A phenylalanine on a beta strand, with an isoleucine on the neighbouring strand and charged residues farther out, marks the site studied here. The target is a GrxA family glutaredoxin from Pontibacterium, and the binder is a nanobody.

Target: MKRVTIFGRPGCGFCTRAKQLCEIKELSFRYIDIHAENISKADLEKTVGKPVETVPQIFVGQEHIGGFTEFEQYVGQQGL

Starting nanobody: EVQLVESGGGLVQAGGSLRLSCVASGITYDDELMAWYRQPPGNERDWVATIFLTMTKSADSVKGRFTVSRDNAKNTLYLQMNSLEPEDTATYYCWDILDRIWGQGTLVTVSS

The predicted pose of the binder on its target:
Amino acid sequence: MKRVTIFGRPGCGFCTRAKQLCEIKELSFRYIDIHAENISKADLEKTVGKPVETVPQIFVGQEHIGGFTEFEQYVGQQGL
Amino acid sequence: EVQLVESGGGLVQAGGSLRLSCVASGITYDDELMAWYRQPPGNERDWVATIFLTMTKSADSVKGRFTVSRDNAKNTLYLQMNSLEPEDTATYYCWDILDRIWGQGTLVTVSS
């Protein structure tokens, strides 16, 4: 499975759950605090291609997966 | 090992243009969160531009003049710098945000 990239923020419960899922399943991942990197939800829309209302926003390689719910389904579908 | 190597710097007159390159080895850029930074003489590093997949964002001080782009086939990040001003004089660095790796830098000097 390609590397997971998680765009999140401090105090975000679903962002924490996404990180924990990656840790439990031993997935290669990186976590990006969008405030620290000055990346807005509007910036992410430029590559997501649709409105971004929430964090986390999760990518596997170049593929946008979505938020935590979509990521949890994706991981389950990979047989993990 | 991952290495980032910047090139394309030099001396240019105000109003001129330069294109900087950042070539990566040991990693593929196509899913990396990458940035350009610059360090003016005697100052701290300042953010210039960021790219992730199709997302690009630039600092207000360079907006409309500098364009970040990427060529995945060449594993190369670019910074096109137009309408250069003396205040753009700096060492320019590429930065891999995800893996936290700096390049060696390339010096740009803009003379009036």

All structures and effects on binding are estimates from a predictive model, not measurements. Numbering runs sequentially along each chain, without an antibody scheme. Every substitution is in the nanobody, and each round is compared with the parent sequence, the best design so far.

## Round 1

Q: Nanobody E32 forms a salt bridge with target R3, L53 touches target F59 and Q62, and M55 lies against target I39, D43, K46 and T47. What do E32W, L53F and M55L do?

A: The variant underperforms in silico. W32 reaches target F7 and Q62, but the salt bridge goes, F53 trades target F59 for T47, and L55 keeps only D43 and K46. These losses may outweigh the gains.

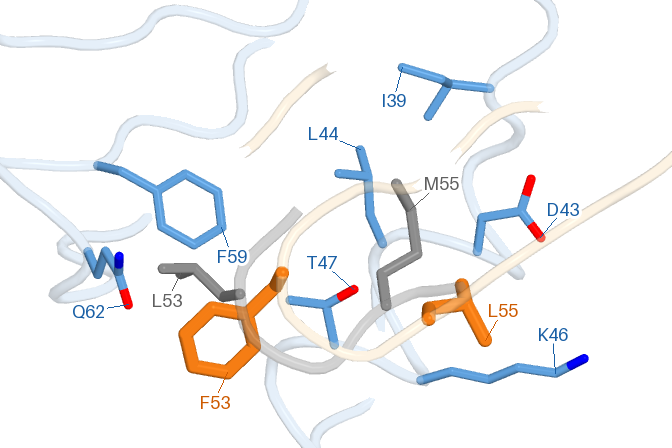
M55L and L53F near target D43, T47 and F59, with old side chains gray, new ones orange and target residues blue. The close-ups each come from a single predicted structure, whose polar contacts are dashed; the text goes by what most predictions agree on, which may be fewer bonds.

## Round 2

Q: L33 rests on target I32 and I39, I97 on target E37, and L98 on target R30 and I32. How do L33P, I97F and L98M fare?

A: They underperform badly in silico, with no reliable binding geometry. Proline may distort CDR1, though no substitution is isolated.

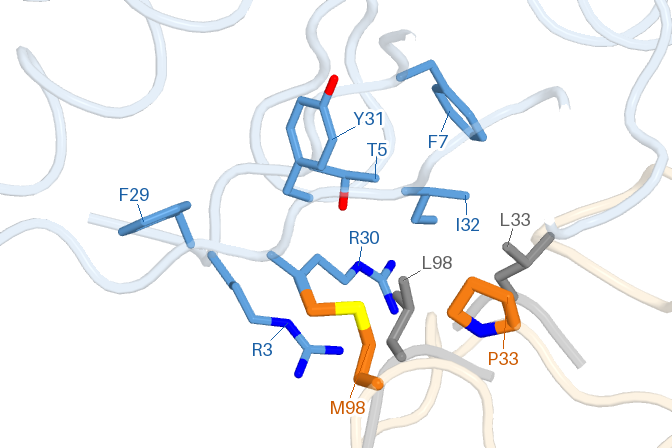
L98M and L33P near target F7, R30 and I32.

## Round 3

Q: D30 hydrogen-bonds to target Q62, which L53 also touches. What follows from D30E and L53F?

A: The pair falls far below the parent sequence, and the model cannot place it with confidence. Enlarging both might crowd target Q62 in this background.

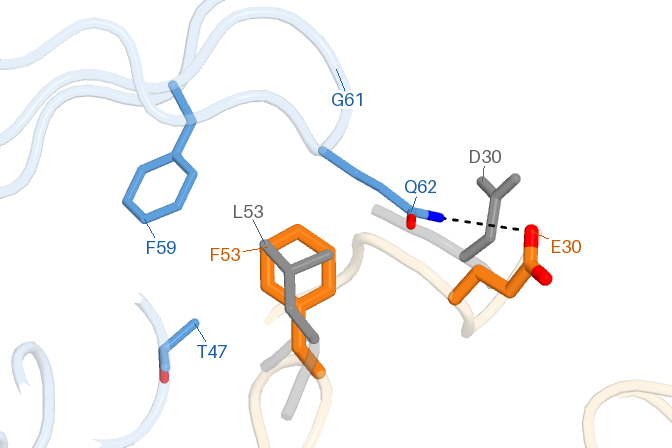
L53F and D30E near target F59 and Q62.

## Round 4

Q: D31 pairs with target R3 and touches G61, while K57 bonds to target D43 and the N38 backbone. What about D31V and K57R?

A: This design underperforms in silico. V31 touches target F59, and R57 keeps only the D43 salt bridge. Lost polar bonds, including those to target R3, plausibly explain it.

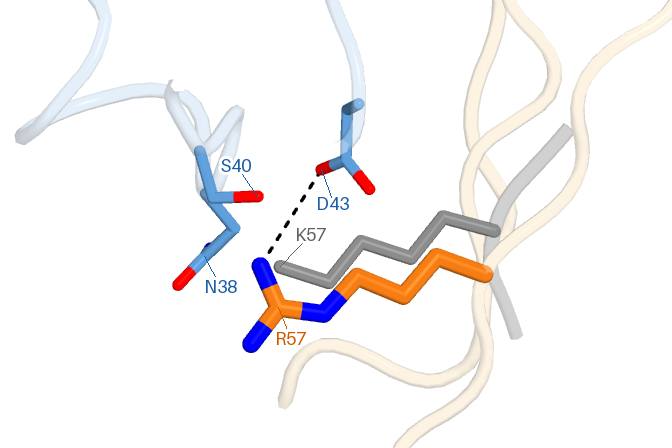
K57R beside target N38, S40 and D43.

## Round 5

Q: T54 hydrogen-bonds to target T47 and the K46 backbone, I97 touches target E37, and L98 covers target R30 and I32. How do T54V, I97V and L98S compare?

A: The parent sequence outperforms them in silico. V97 holds its contact, but V54 lacks the bonding hydroxyl, and S98 bonds to target R30 while leaving I32. Either loss could matter.

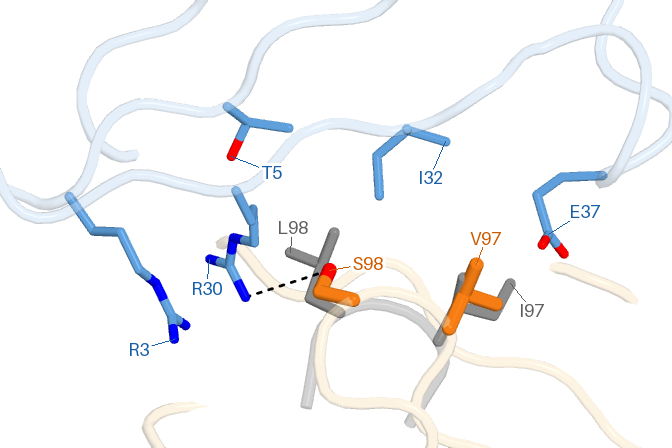
L98S and I97V near target R30, I32 and E37.

## Round 6

Q: E32 pairs with target R3, T54 bonds to target K46 and T47, and S58 has no stable partner. What do E32K, T54V and S58Y bring?

A: Together they underperform in silico. K32 and Y58 make no lasting contact, and V54 merely rests on target T47. Polar bonds seem to be surrendered for little return.

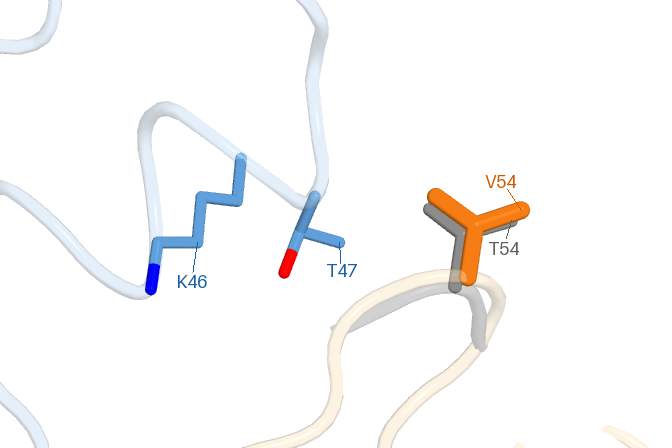
T54V beside target K46 and T47.

## Round 7

Q: T54 bonds to target K46 and T47, and the T56 backbone bonds to K46 too. What happens with T54V and T56E?

A: The variant underperforms sharply in silico and has no dependable pose. The starting design may rely on this hydrogen-bonded stretch of CDR2.

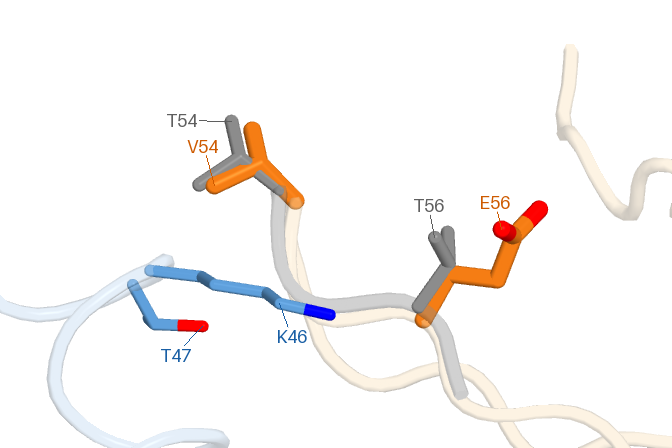
T54V and T56E beside target K46 and T47.

## Round 8

Q: F52 sits against target F7, T47 and F59, T54 bonds to target K46 and T47, and D99 pairs with target R3 and R30. How do F52I, T54S and D99T perform?

A: They underperform heavily in silico, leaving the placement uncertain. Removing the ring from a hydrophobic patch is a plausible but unisolated cause.

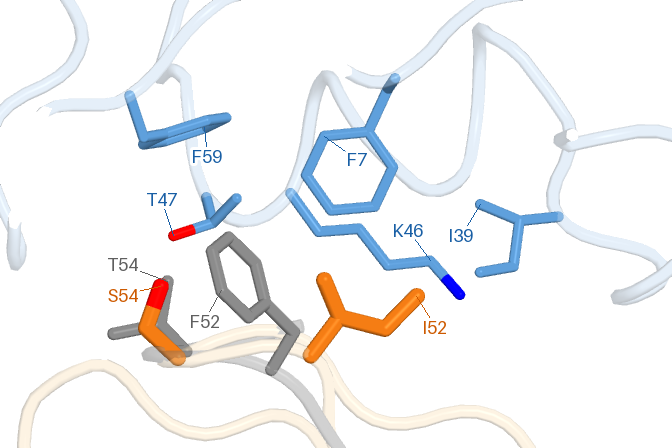
F52I and T54S near target F7, T47 and F59, with the variant laid onto the earlier design's pose.

## Round 9

Q: E32 pairs with target R3, M55 spans target I39, D43, K46 and T47, and I97 touches target E37. What do E32W, M55L and I97P do?

A: This combination outperforms in silico and becomes the parent sequence. W32 covers target T5, F7 and Q62, L55 touches target D43, and P97 stays on target E37. Tryptophan probably buries the strand surface well, and proline may stiffen CDR3. Round 1 shares E32W and M55L, so having I97P instead of L53F makes the difference.

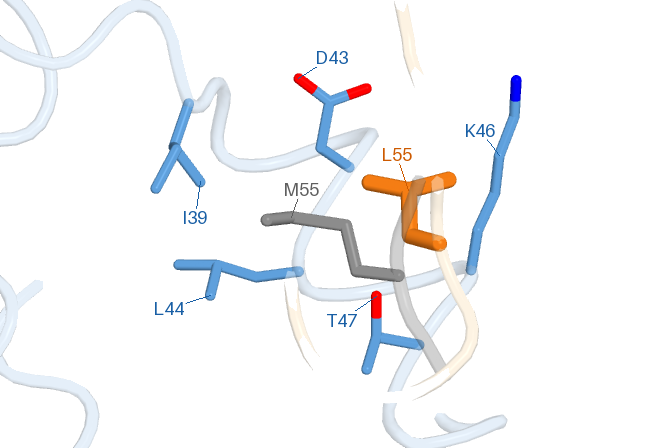
M55L near target I39, D43 and K46.

## Round 10

Q: T28 and, by now, T54 lack stable partners, while L53 touches target T47 and Q62. What comes of T28D, L53F and T54E?

A: The variant outperforms in silico, and all three substitutions carry forward. F53 adds target F59, D28 grazes target R3, and E54 stays free. Aromatic packing may help, but rounds 1 and 3 suggest that any benefit depends on the surrounding sequence.

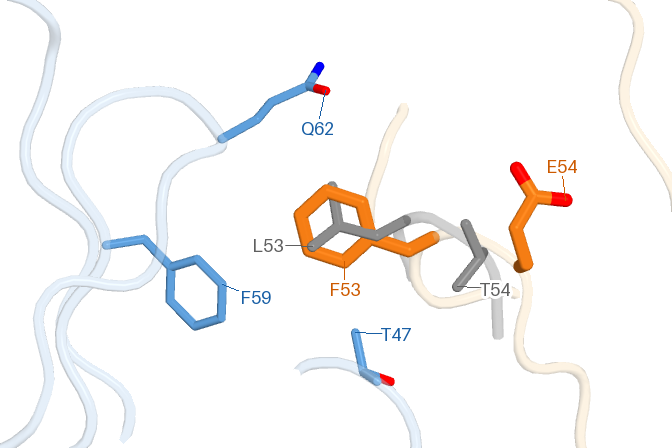
L53F and T54E near target T47, F59 and Q62.

## Round 11

Q: F53 lies on target T47, F59 and Q62, L55 on target D43 and K46, and P97 on target E37. How do F53W, L55F and P97S fare?

A: They trail the parent sequence by a wide margin, without a trustworthy pose. The bigger rings may not fit, or CDR3 may loosen.

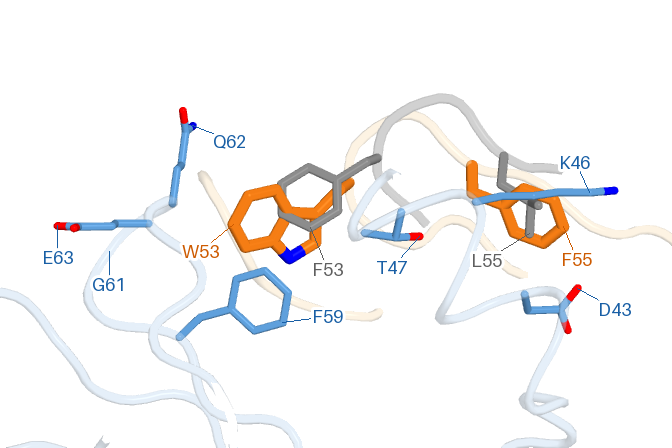
F53W and L55F near target D43, K46, F59 and Q62.

## Round 12

Q: W32 covers target T5, F7 and Q62, L55 touches target D43 and K46, and L98 meets target R30 and I32. What about W32N, L55M and L98S?

A: In silico, the design underperforms severely. N32 moves to target R30, M55 keeps only K46, and S98 leaves I32. Uncovering the hydrophobic strand surface is the likely cost.

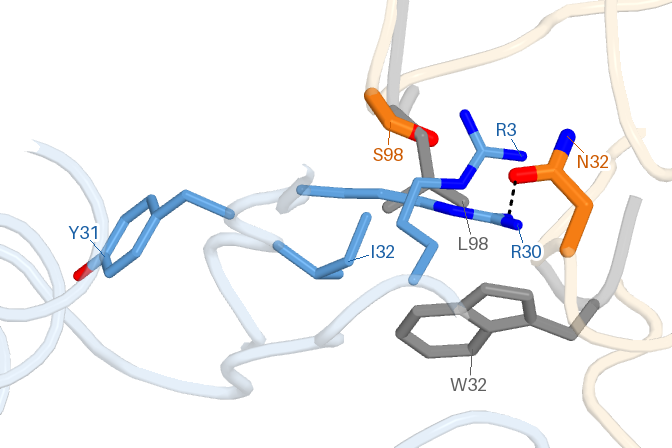
W32N and L98S near target R30 and I32, with the old binder laid onto the new pose.

## Round 13

Q: L33 reaches target F7, I32 and I39, L55 target D43 and K46, and L98 target R30 and I32. What follows from L33V, L55M and L98S?

A: The parent sequence far outperforms this variant in silico. V33 and S98 touch only target R30, M55 shifts to K46 and T47, and nanobody W32 loses target T5 and F7. The shorter side chains apparently cannot hold the hydrophobic centre.

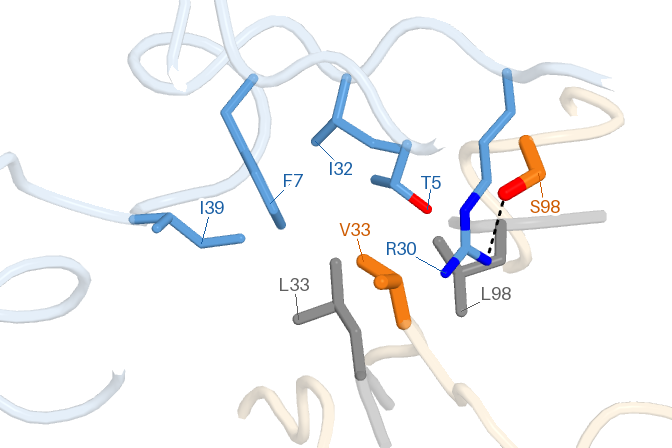
L33V and L98S near target F7, R30, I32 and I39.

## Round 14

Q: L98 rests on target R30 and I32, and R100 has no stable partner. What do L98Y and R100L do?

A: They underperform greatly in silico. Y98 meets target T5 and R30, and L100 stays free. Both position 98 and nanobody L33 lose target I32, suggesting that tyrosine fits poorly.

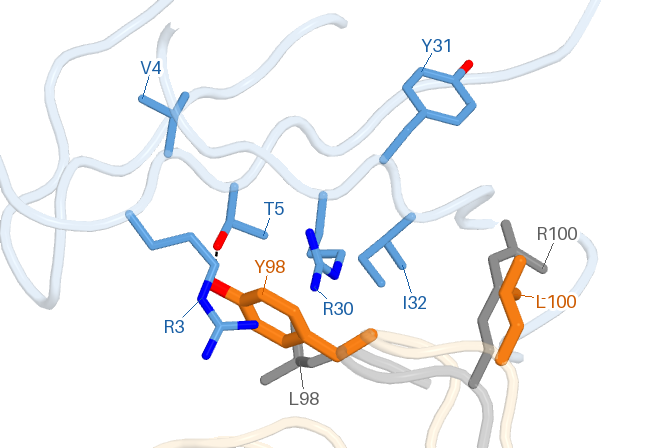
L98Y and R100L near target T5, R30 and I32.

## Round 15

Q: D28 grazes target R3, D99 pairs with it, and L55 touches target D43 and K46. How do D28G, L55R and D99G compare?

A: The result is far behind the parent sequence. The G28 backbone bonds to target R3, G99 skims R30, and R55 touches only K46. Removing acids and adding arginine probably suits these basic residues poorly.

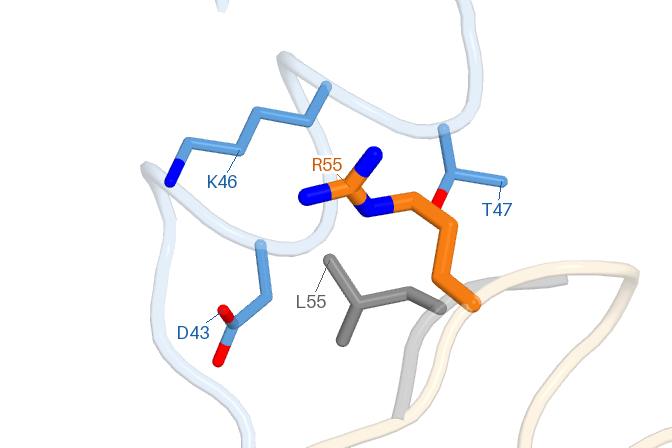
L55R beside target D43, K46 and T47.

## Round 16

Q: D30 now pairs with target R30, and T56 has no lasting contact. What do D30E and T56E bring?

A: The variant roughly ties in silico, so the parent sequence stays. The longer E30 bridges target R3 and R30, while E56 stays free. The contacts do not explain the lack of gain.

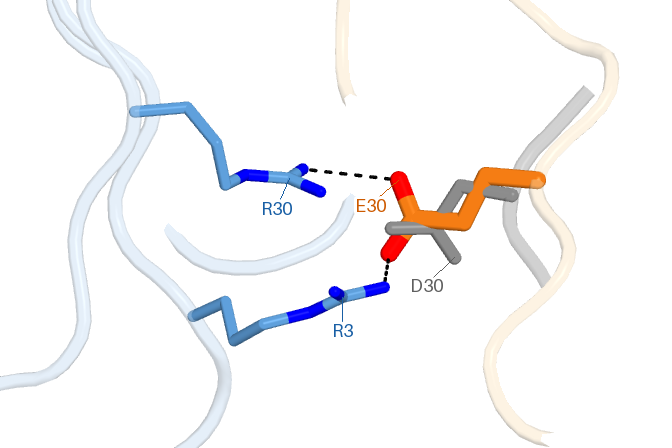
D30E beside target R3 and R30.

## Round 17

Q: D30 pairs with target R30, and D99 with target R3. What happens with D30E and D99N?

A: The pair outperforms in silico and is kept. E30 again bridges both arginines, while N99 only brushes target R3. Given round 16, adding D99N or omitting T56E matters, perhaps because neutralising position 99 eases repulsion among nearby acids.

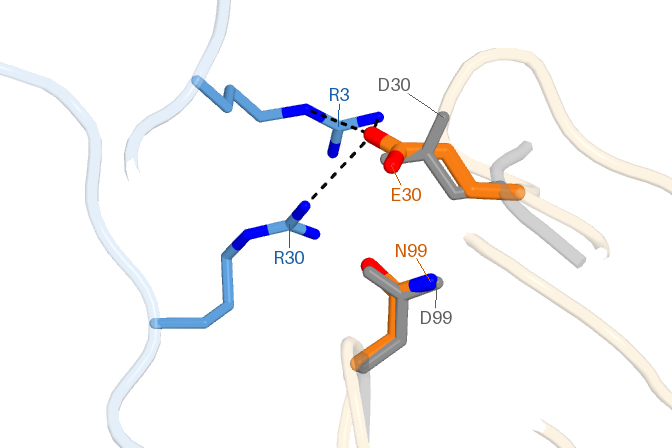
D30E and D99N beside target R3 and R30.

## What this target wants

The best design comes from round 17 and carries T28D, D30E, E32W, L53F, T54E, M55L, I97P and D99N. It far outperforms the start in silico, with a confidently predicted interface.

Final nanobody: EVQLVESGGGLVQAGGSLRLSCVASGIDYEDWLMAWYRQPPGNERDWVATIFFELTKSADSVKGRFTVSRDNAKNTLYLQMNSLEPEDTATYYCWDPLNRIWGQGTLVTVSS

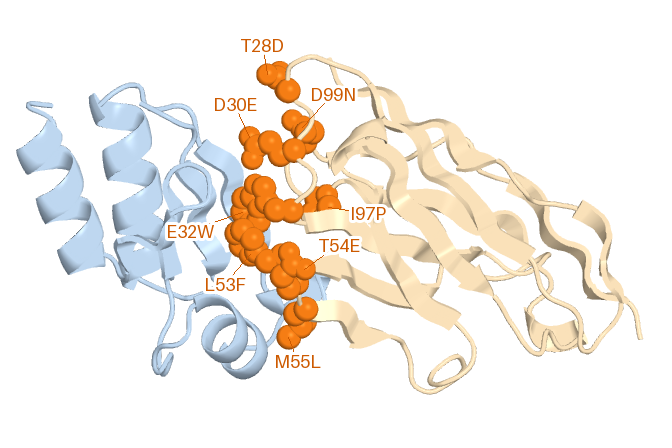
The final complex, target pale blue and nanobody pale orange, with side chains that differ from the start as orange spheres.

The predictions favor a hydrophobic centre. Nanobody W32, L33 and F52 converge on target F7, L33 and L98 cover target I32, and F53 meets target F59. Around the rim, they favor acids at nanobody 28 and 30 facing target R3 and R30, K57 and L55 against target D43, and W95 and P97 against target E37.

They disfavor combinations that shrink the central side chains, enlarge positions 53, 55 or 98 further, or make the binder more positive near the target's basic residues. Since substitutions always come in groups, these preferences are inferences, and the same substitution can appear in both weaker and stronger predicted designs.